# Binding an acidic surface: a nanobody against a MafI family immunity protein

A surface crowded with carboxylates poses a chemical problem: a binder must cover the nonpolar patches between them while replacing the hydrogen bonds to water that any buried charge gives up. This site, on a MafI family immunity protein from Pseudomonadota, mixes glutamates with valine, leucine and isoleucine across helices and an exposed strand. All structures and binding effects described here are predicted by computation, and none has been measured experimentally.

Target sequence: MRDPEKIIRAALEELSGCFDDDTEANVRELLSSGEPGVALEVLSSQLVEFDIAVSEKVKKQLVLGARTMEIEIEELQDLKVL

Starting nanobody (VHH): EVQLVESGGGLVQAGGSLRLSCAASGFTVSNIWVGWYRQAPGKQRVVVASIFKRDEILYANSVKGRFTISRDNAKNTVYLQMNSLKPEDTAVYYCARLDLGSRKATFSWGQGTQVTVSS

Numbering runs sequentially along each chain, without an antibody numbering scheme. Mutations are always in the binder, and each variant is compared with the parent, the best design so far.

## Contacts along the target's helices and strand

W33M+F107W changes two aromatic residues. In CDR1, Trp33 rests on target Val38 and hydrogen-bonds to Glu41, while in CDR3, Phe107 lies against target Leu30 and Glu35. Predicted affinity falls. Met33 touches both old partners without the hydrogen bond, and Trp107 additionally reaches target Val38. Elsewhere, binder Lys104 gains contact with target Glu29, but binder Tyr37 and Arg54 lose their links to target Glu35 and Glu49, respectively. The polar losses may outweigh the added packing.

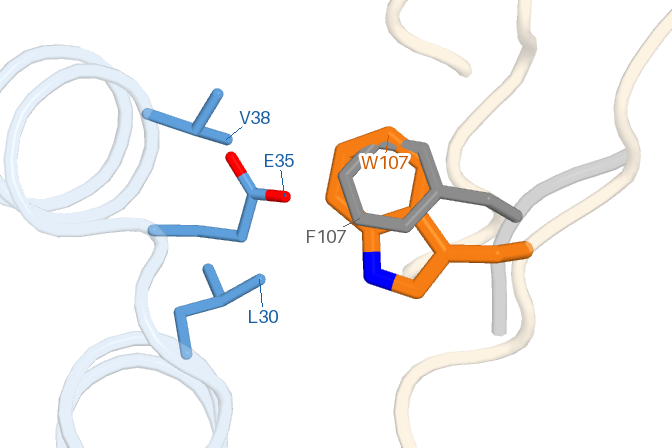
F107W beside target Leu30, Glu35 and Val38, with the old side chain gray, the new one orange and target residues blue. Dashes in these pictures mark polar contacts in a single prediction; the discussion ignores those that don't recur across predictions.

In Y59N+F107G, the same Phe107 is replaced along with Tyr59 of CDR2, whose backbone pairs with that of target Glu72. The combination is predicted to be severely damaging, and no reliable binding geometry emerges. Asparagine could still make the backbone bond, so loss of the ring covering target Leu30 is the likelier cause.

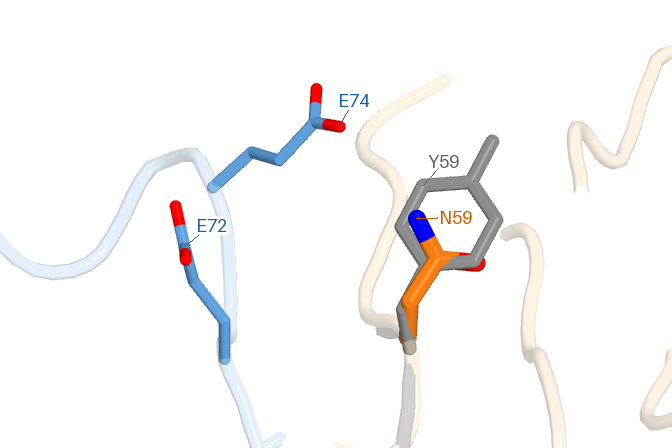
Y59N, overlaid on the parent's pose, near target Glu72 and Glu74.

Binder Ser50 hydrogen-bonds to target Glu41, and binder Leu100 contacts target Asn26 and Val42, with a backbone hydrogen bond to the former. With S50R+L100M, predicted affinity falls sharply. The complex cannot be modelled with confidence, but arginine may crowd the serine's space, or methionine may fit less well than leucine.

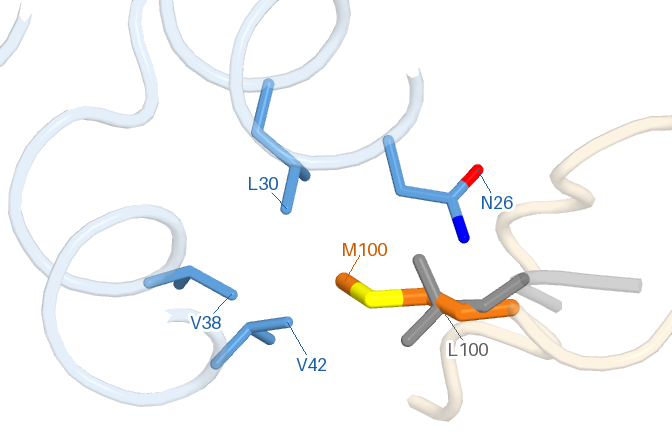
L100M in the parent's pose, with target Asn26, Leu30, Val38 and Val42.

F52T+R103W replaces Phe52, which covers target Val42 and Ser45, and Arg103, which forms a salt bridge with target Asp22. Predicted affinity drops steeply, leaving the binder's placement uncertain. Threonine probably cannot cover the helix as a phenyl ring does, although the two mutations are not separated here.

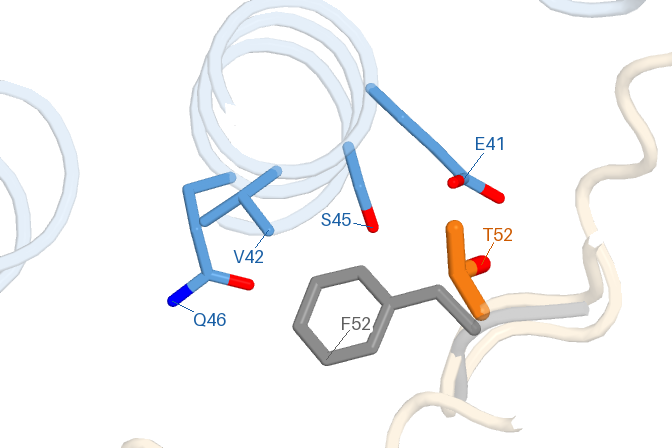
F52T superimposed on the parent complex, facing target Glu41, Val42, Ser45 and Gln46.

## CDR2 and the surroundings of target Glu41

S50R+F52Y alters both the serine bonded to target Glu41 and the ring over target Val42. It is predicted to be highly damaging, with no dependable structure. Both mutations enlarge side chains at close contacts, so crowding could cancel any attraction between arginine and glutamate.

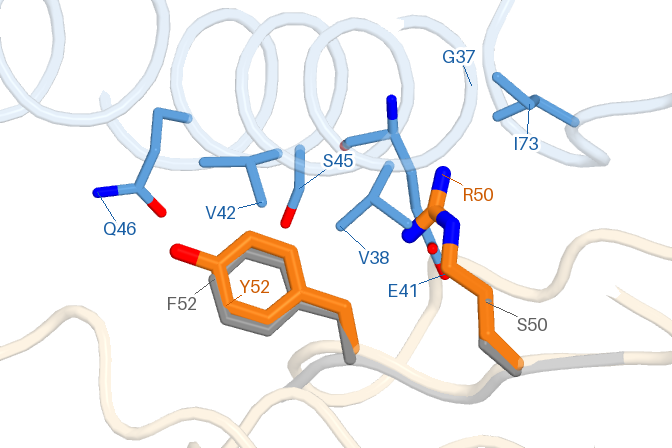
S50R+F52Y on the parent's pose, around target Val38, Glu41, Val42 and Ser45.

F52T+I57T removes that ring and changes Ile57, which leans on target Glu74 and pairs with its backbone. Predicted affinity falls, and the binding mode is unresolved. Threonine can preserve backbone pairing, which puts more suspicion on the loss of Phe52.

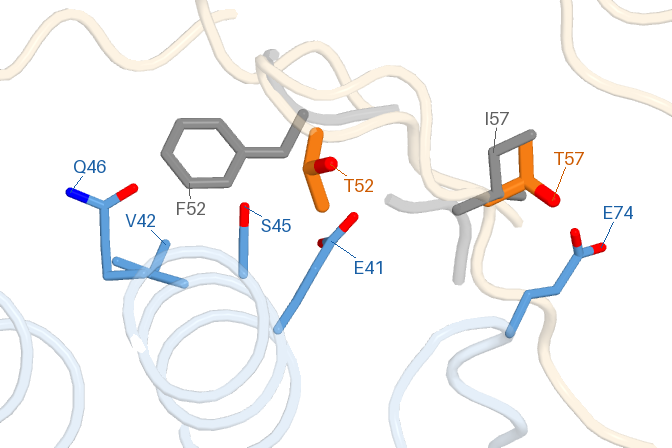
F52T+I57T overlaid on the parent complex, with target Val42, Ser45 and Glu74.

Binder Arg54 forms a salt bridge with target Glu49. R54G+L100V removes this side chain and shortens the leucine touching target Asn26 and Val42. The result is a large fall in predicted affinity. No trustworthy pose is available, but a lost charge pair and a shorter nonpolar reach could both contribute.

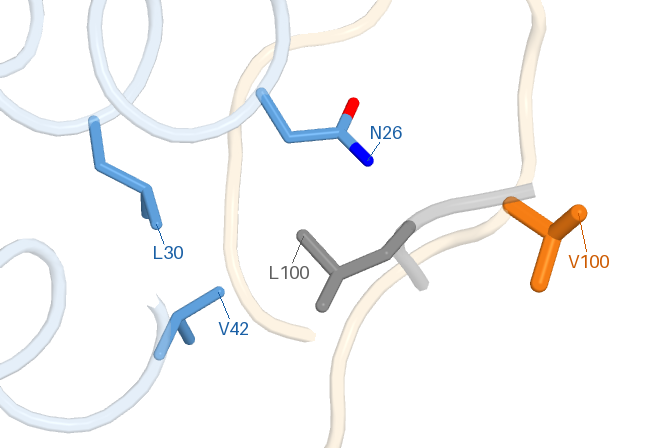
L100V placed in the parent's pose near target Asn26, Leu30 and Val42.

S50H+F52Y returns to the binder's contacts with target Glu41, Val42 and Ser45. The pair is predicted to be damaging, and its geometry is doubtful. Histidine may not reproduce serine's hydrogen bond, and the tyrosine hydroxyl may be awkward to accommodate.

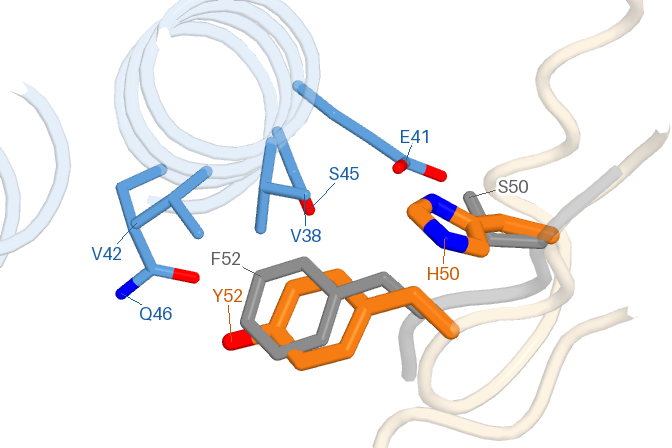
S50H+F52Y with target Val38, Glu41, Val42, Ser45 and Gln46.

S50K+D55N changes the serine facing target Glu41 together with Asp55, which has no consistent target partner. This variant is predicted to be tolerated, with affinity about unchanged, and the parent is kept. The binder adopts a different pose, in which Lys50 forms salt bridges with target Glu41 and Glu75 and a hydrogen bond with Ser45. A long cation can apparently fit here, though perhaps only if the binder shifts.

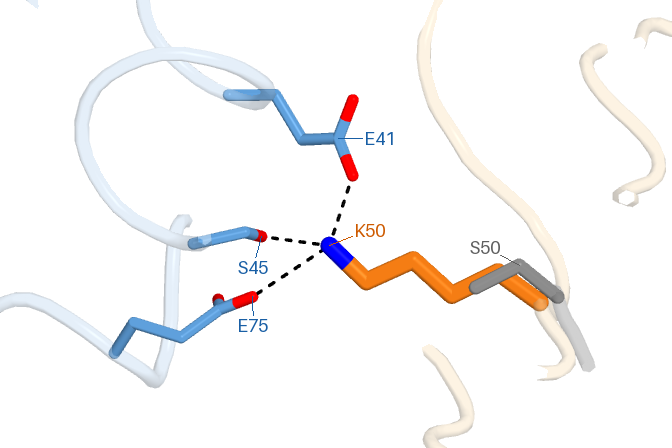
S50K with target Glu41, Ser45 and Glu75, the parent superimposed on the variant's pose.

Binder Leu58 nestles against target Glu41, Ile71 and Ile73, while binder Ala105 meets target Glu29 and Leu30. L58Y+A105R makes predicted affinity fall substantially. There is no convincing model of the complex, and either larger side chain might obstruct a close fit.

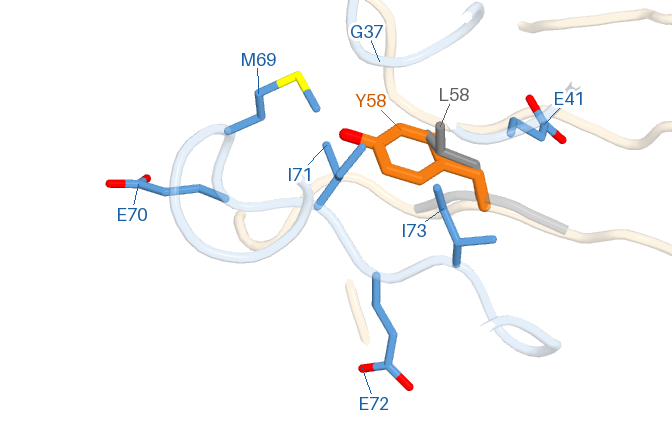
L58Y on the parent's pose, among target Gly37, Glu41, Ile71 and Ile73.

W33M+S50R replaces both side chains that hydrogen-bond to target Glu41. Predicted affinity falls, and no clear pose is found. The likely difficulty is that this carboxylate loses well-placed donors for which arginine does not compensate.

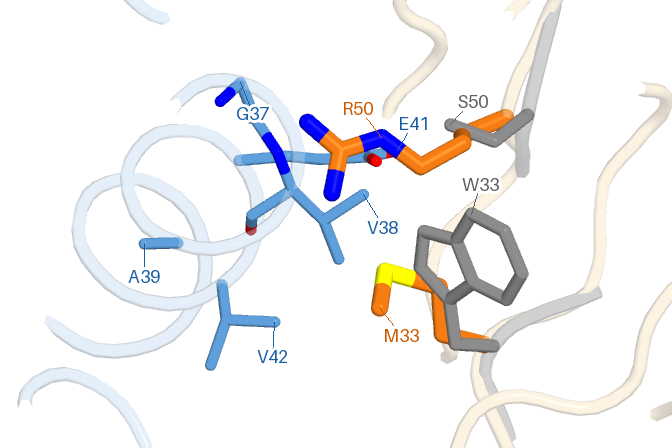
W33M+S50R overlaid on the parent complex beside target Val38, Glu41 and Val42.

## The polar rim and its neighbours

The starting design is still the parent for K53R+I57L. Lys53 hydrogen-bonds to target Gln46, and Ile57 lies along target Glu74. Predicted affinity rises, and this variant becomes the parent. Arg53 and Leu57 make the same contacts as their predecessors, so the contacts do not explain the gain.

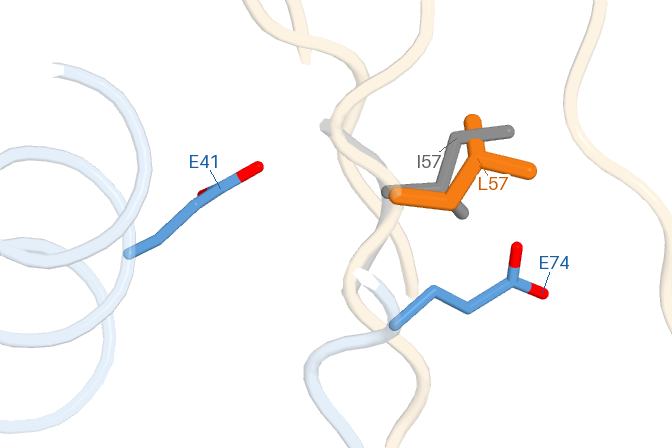
I57L next to target Glu41 and Glu74.

W33N+A105Y shrinks the residue on target Val38 and Glu41 and enlarges the one against target Glu29 and Leu30. These mutations are predicted to be strongly damaging, and the binder has no reliable placement. Asparagine probably lacks the indole's reach, while tyrosine may be too bulky for the alanine's position.

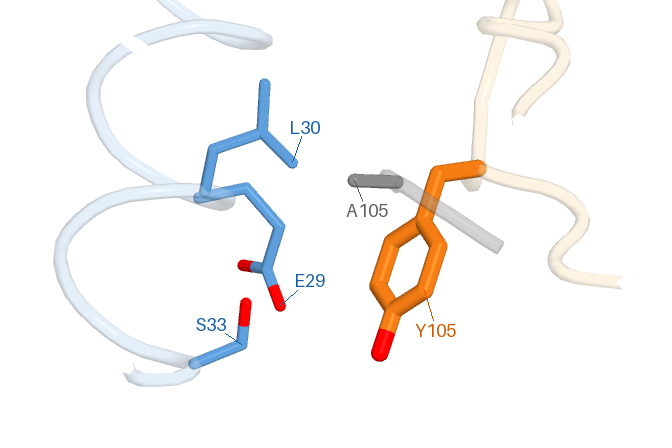
A105Y in the parent's pose, near target Glu29, Leu30 and Ser33.

F52Q+R53V changes neighbours that cover target Val42 and Ser45 and hydrogen-bond to target Gln46. Predicted affinity falls a long way. The structure is uncertain, but valine has no side-chain donor, and glutamine is presumably a poor substitute for a flat nonpolar ring.

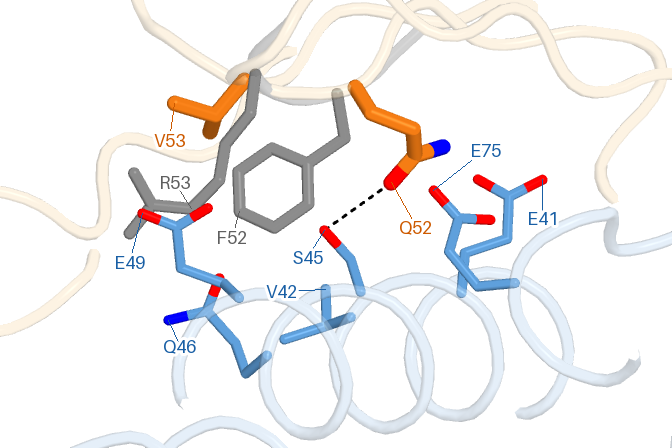
F52Q+R53V facing target Val42, Ser45, Gln46 and Glu49.

R53K+E56S restores lysine opposite target Gln46 and replaces Glu56. That glutamate touches target Glu41, Ser45 and Glu75, bonding to the backbone of Glu75 while sitting near its negative charge. The variant is predicted to be advantageous, and both mutations are carried forward. Lys53 keeps the bond to target Gln46, and Ser56 hydrogen-bonds to target Glu75. Relief of charge repulsion is a plausible reason, although E56S is not tested alone.

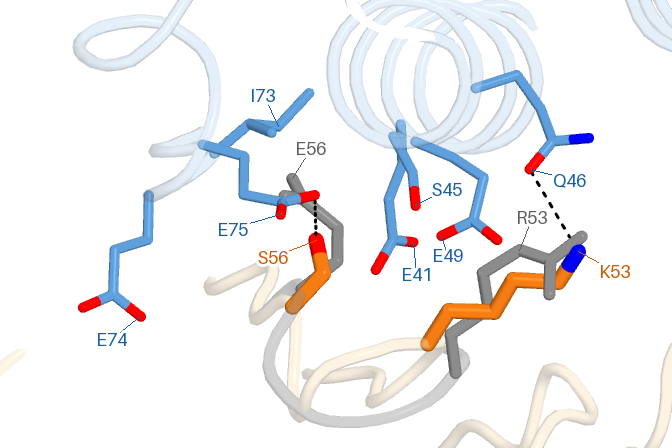
R53K+E56S with target Glu41, Ser45, Gln46 and Glu75.

In this parent, binder Arg103 touches target Ala25 and forms a salt bridge with Asp22, whereas binder Thr106 makes no lasting contact. R103G+T106D leaves predicted affinity essentially level and is not adopted. Gly103 only grazes target Asn26 and Glu29, and Asp106 finds no steady partner. The salt bridge seems to contribute little, as is common for charge pairs exposed to water.

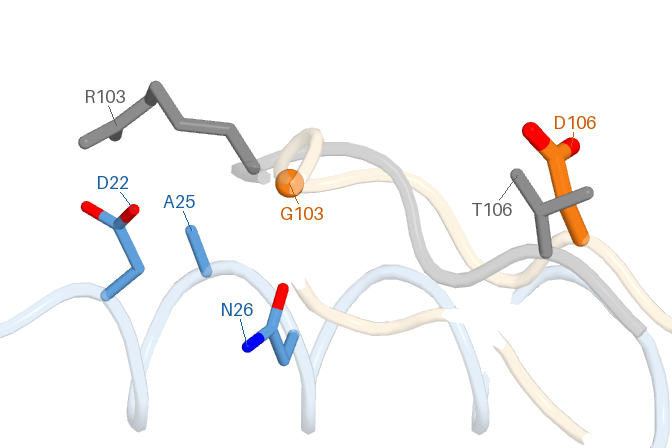
R103G+T106D shown with target Asp22, Ala25 and Asn26.

W33N+R54T replaces the indole on target Val38 and Glu41, along with an arginine that now hydrogen-bonds to target Ser45 and pairs with both Glu49 and Glu75. A steep fall in predicted affinity follows, without a well-defined complex. The shorter, neutral side chains probably cannot sustain these interactions.

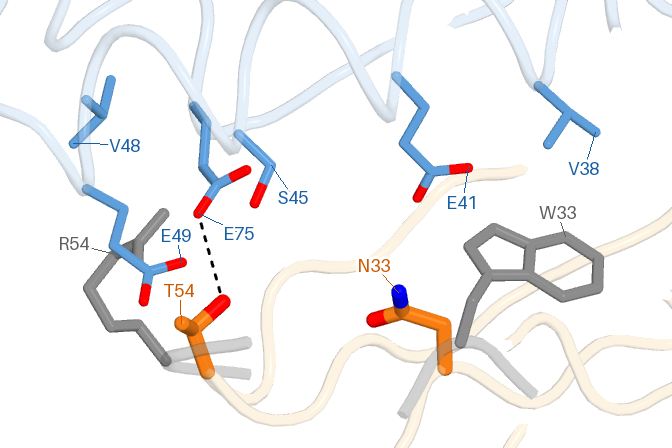
W33N+R54T on the parent's pose, with target Val38, Glu41, Ser45, Glu49 and Glu75.

L57T+K104G changes Leu57, which rests on target Glu74 and pairs with its backbone, and Lys104, which only brushes target Asn26. Predicted affinity rises markedly, and both mutations are kept. Thr57 retains the backbone pairing and adds hydrogen bonding to target Glu74, while Gly104 lightly touches target Asn26 and Glu29. Binder Ser56 now bonds to the backbone of target Glu75, and the backbone of binder Ser102 bonds to target Asp22. Binder Arg103 loses its salt bridge, and binder Ala105 its packing against target Glu29.

A hydroxyl plausibly suits this acidic edge, and glycine may let CDR3 settle differently, but neither mutation can take sole credit. The earlier fall with threonine at binder position 57 may reflect its partner there, F52T.

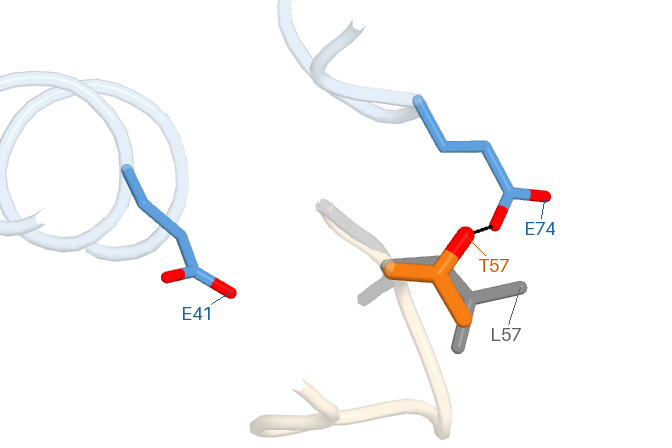
L57T beside target Glu41 and Glu74.

## The interface as a whole

The best design overall carries E56S+I57T+K104G relative to the start. Its predicted affinity is much higher, and its interface is modelled with confidence.

Final sequence: EVQLVESGGGLVQAGGSLRLSCAASGFTVSNIWVGWYRQAPGKQRVVVASIFKRDSTLYANSVKGRFTISRDNAKNTVYLQMNSLKPEDTAVYYCARLDLGSRGATFSWGQGTQVTVSS

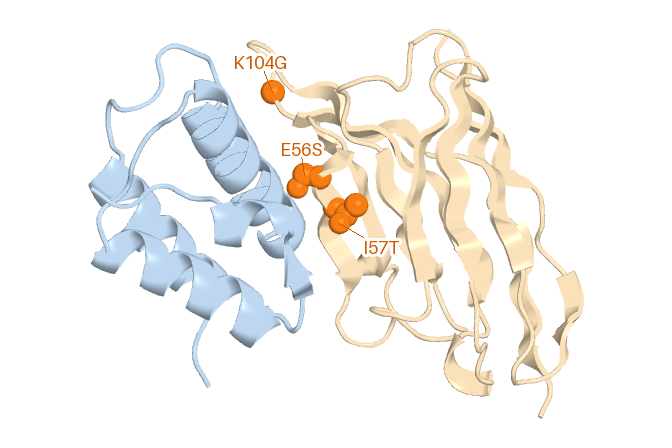
The final complex, with the target pale blue, the binder pale orange and the side chains changed by E56S+I57T+K104G as orange spheres.

The predictions favor a binder that covers the target's nonpolar patches with closely fitting side chains: Trp33 on target Val38, Phe52 and Leu100 on target Val42, Leu58 on target Ile71 and Ile73, and Leu98, Ala105 and Phe107 on target Leu30. Alongside, the backbone of binder residues 57, 59 and 61 pairs with that of target Glu74, Glu72 and Glu70.

They also favor well-placed donors for the carboxylates: binder Trp33 and Ser50 for target Glu41, binder Tyr37 for target Glu35, and binder Arg54 for target Glu49 and Glu75. Small hydroxyl residues suit binder positions 56 and 57, lysine or arginine serves at 53, and glycine fits at 104, while the charge at 103 appears dispensable.

Because the mutations come in pairs, advice on single positions is an inference. With that caution, the predictions argue against replacing the binder's aromatics at 33, 52 and 107, removing Arg54, adding bulk at 58 or 105, putting arginine or histidine at 50, or leaving a negative charge at 56 beside target Glu75.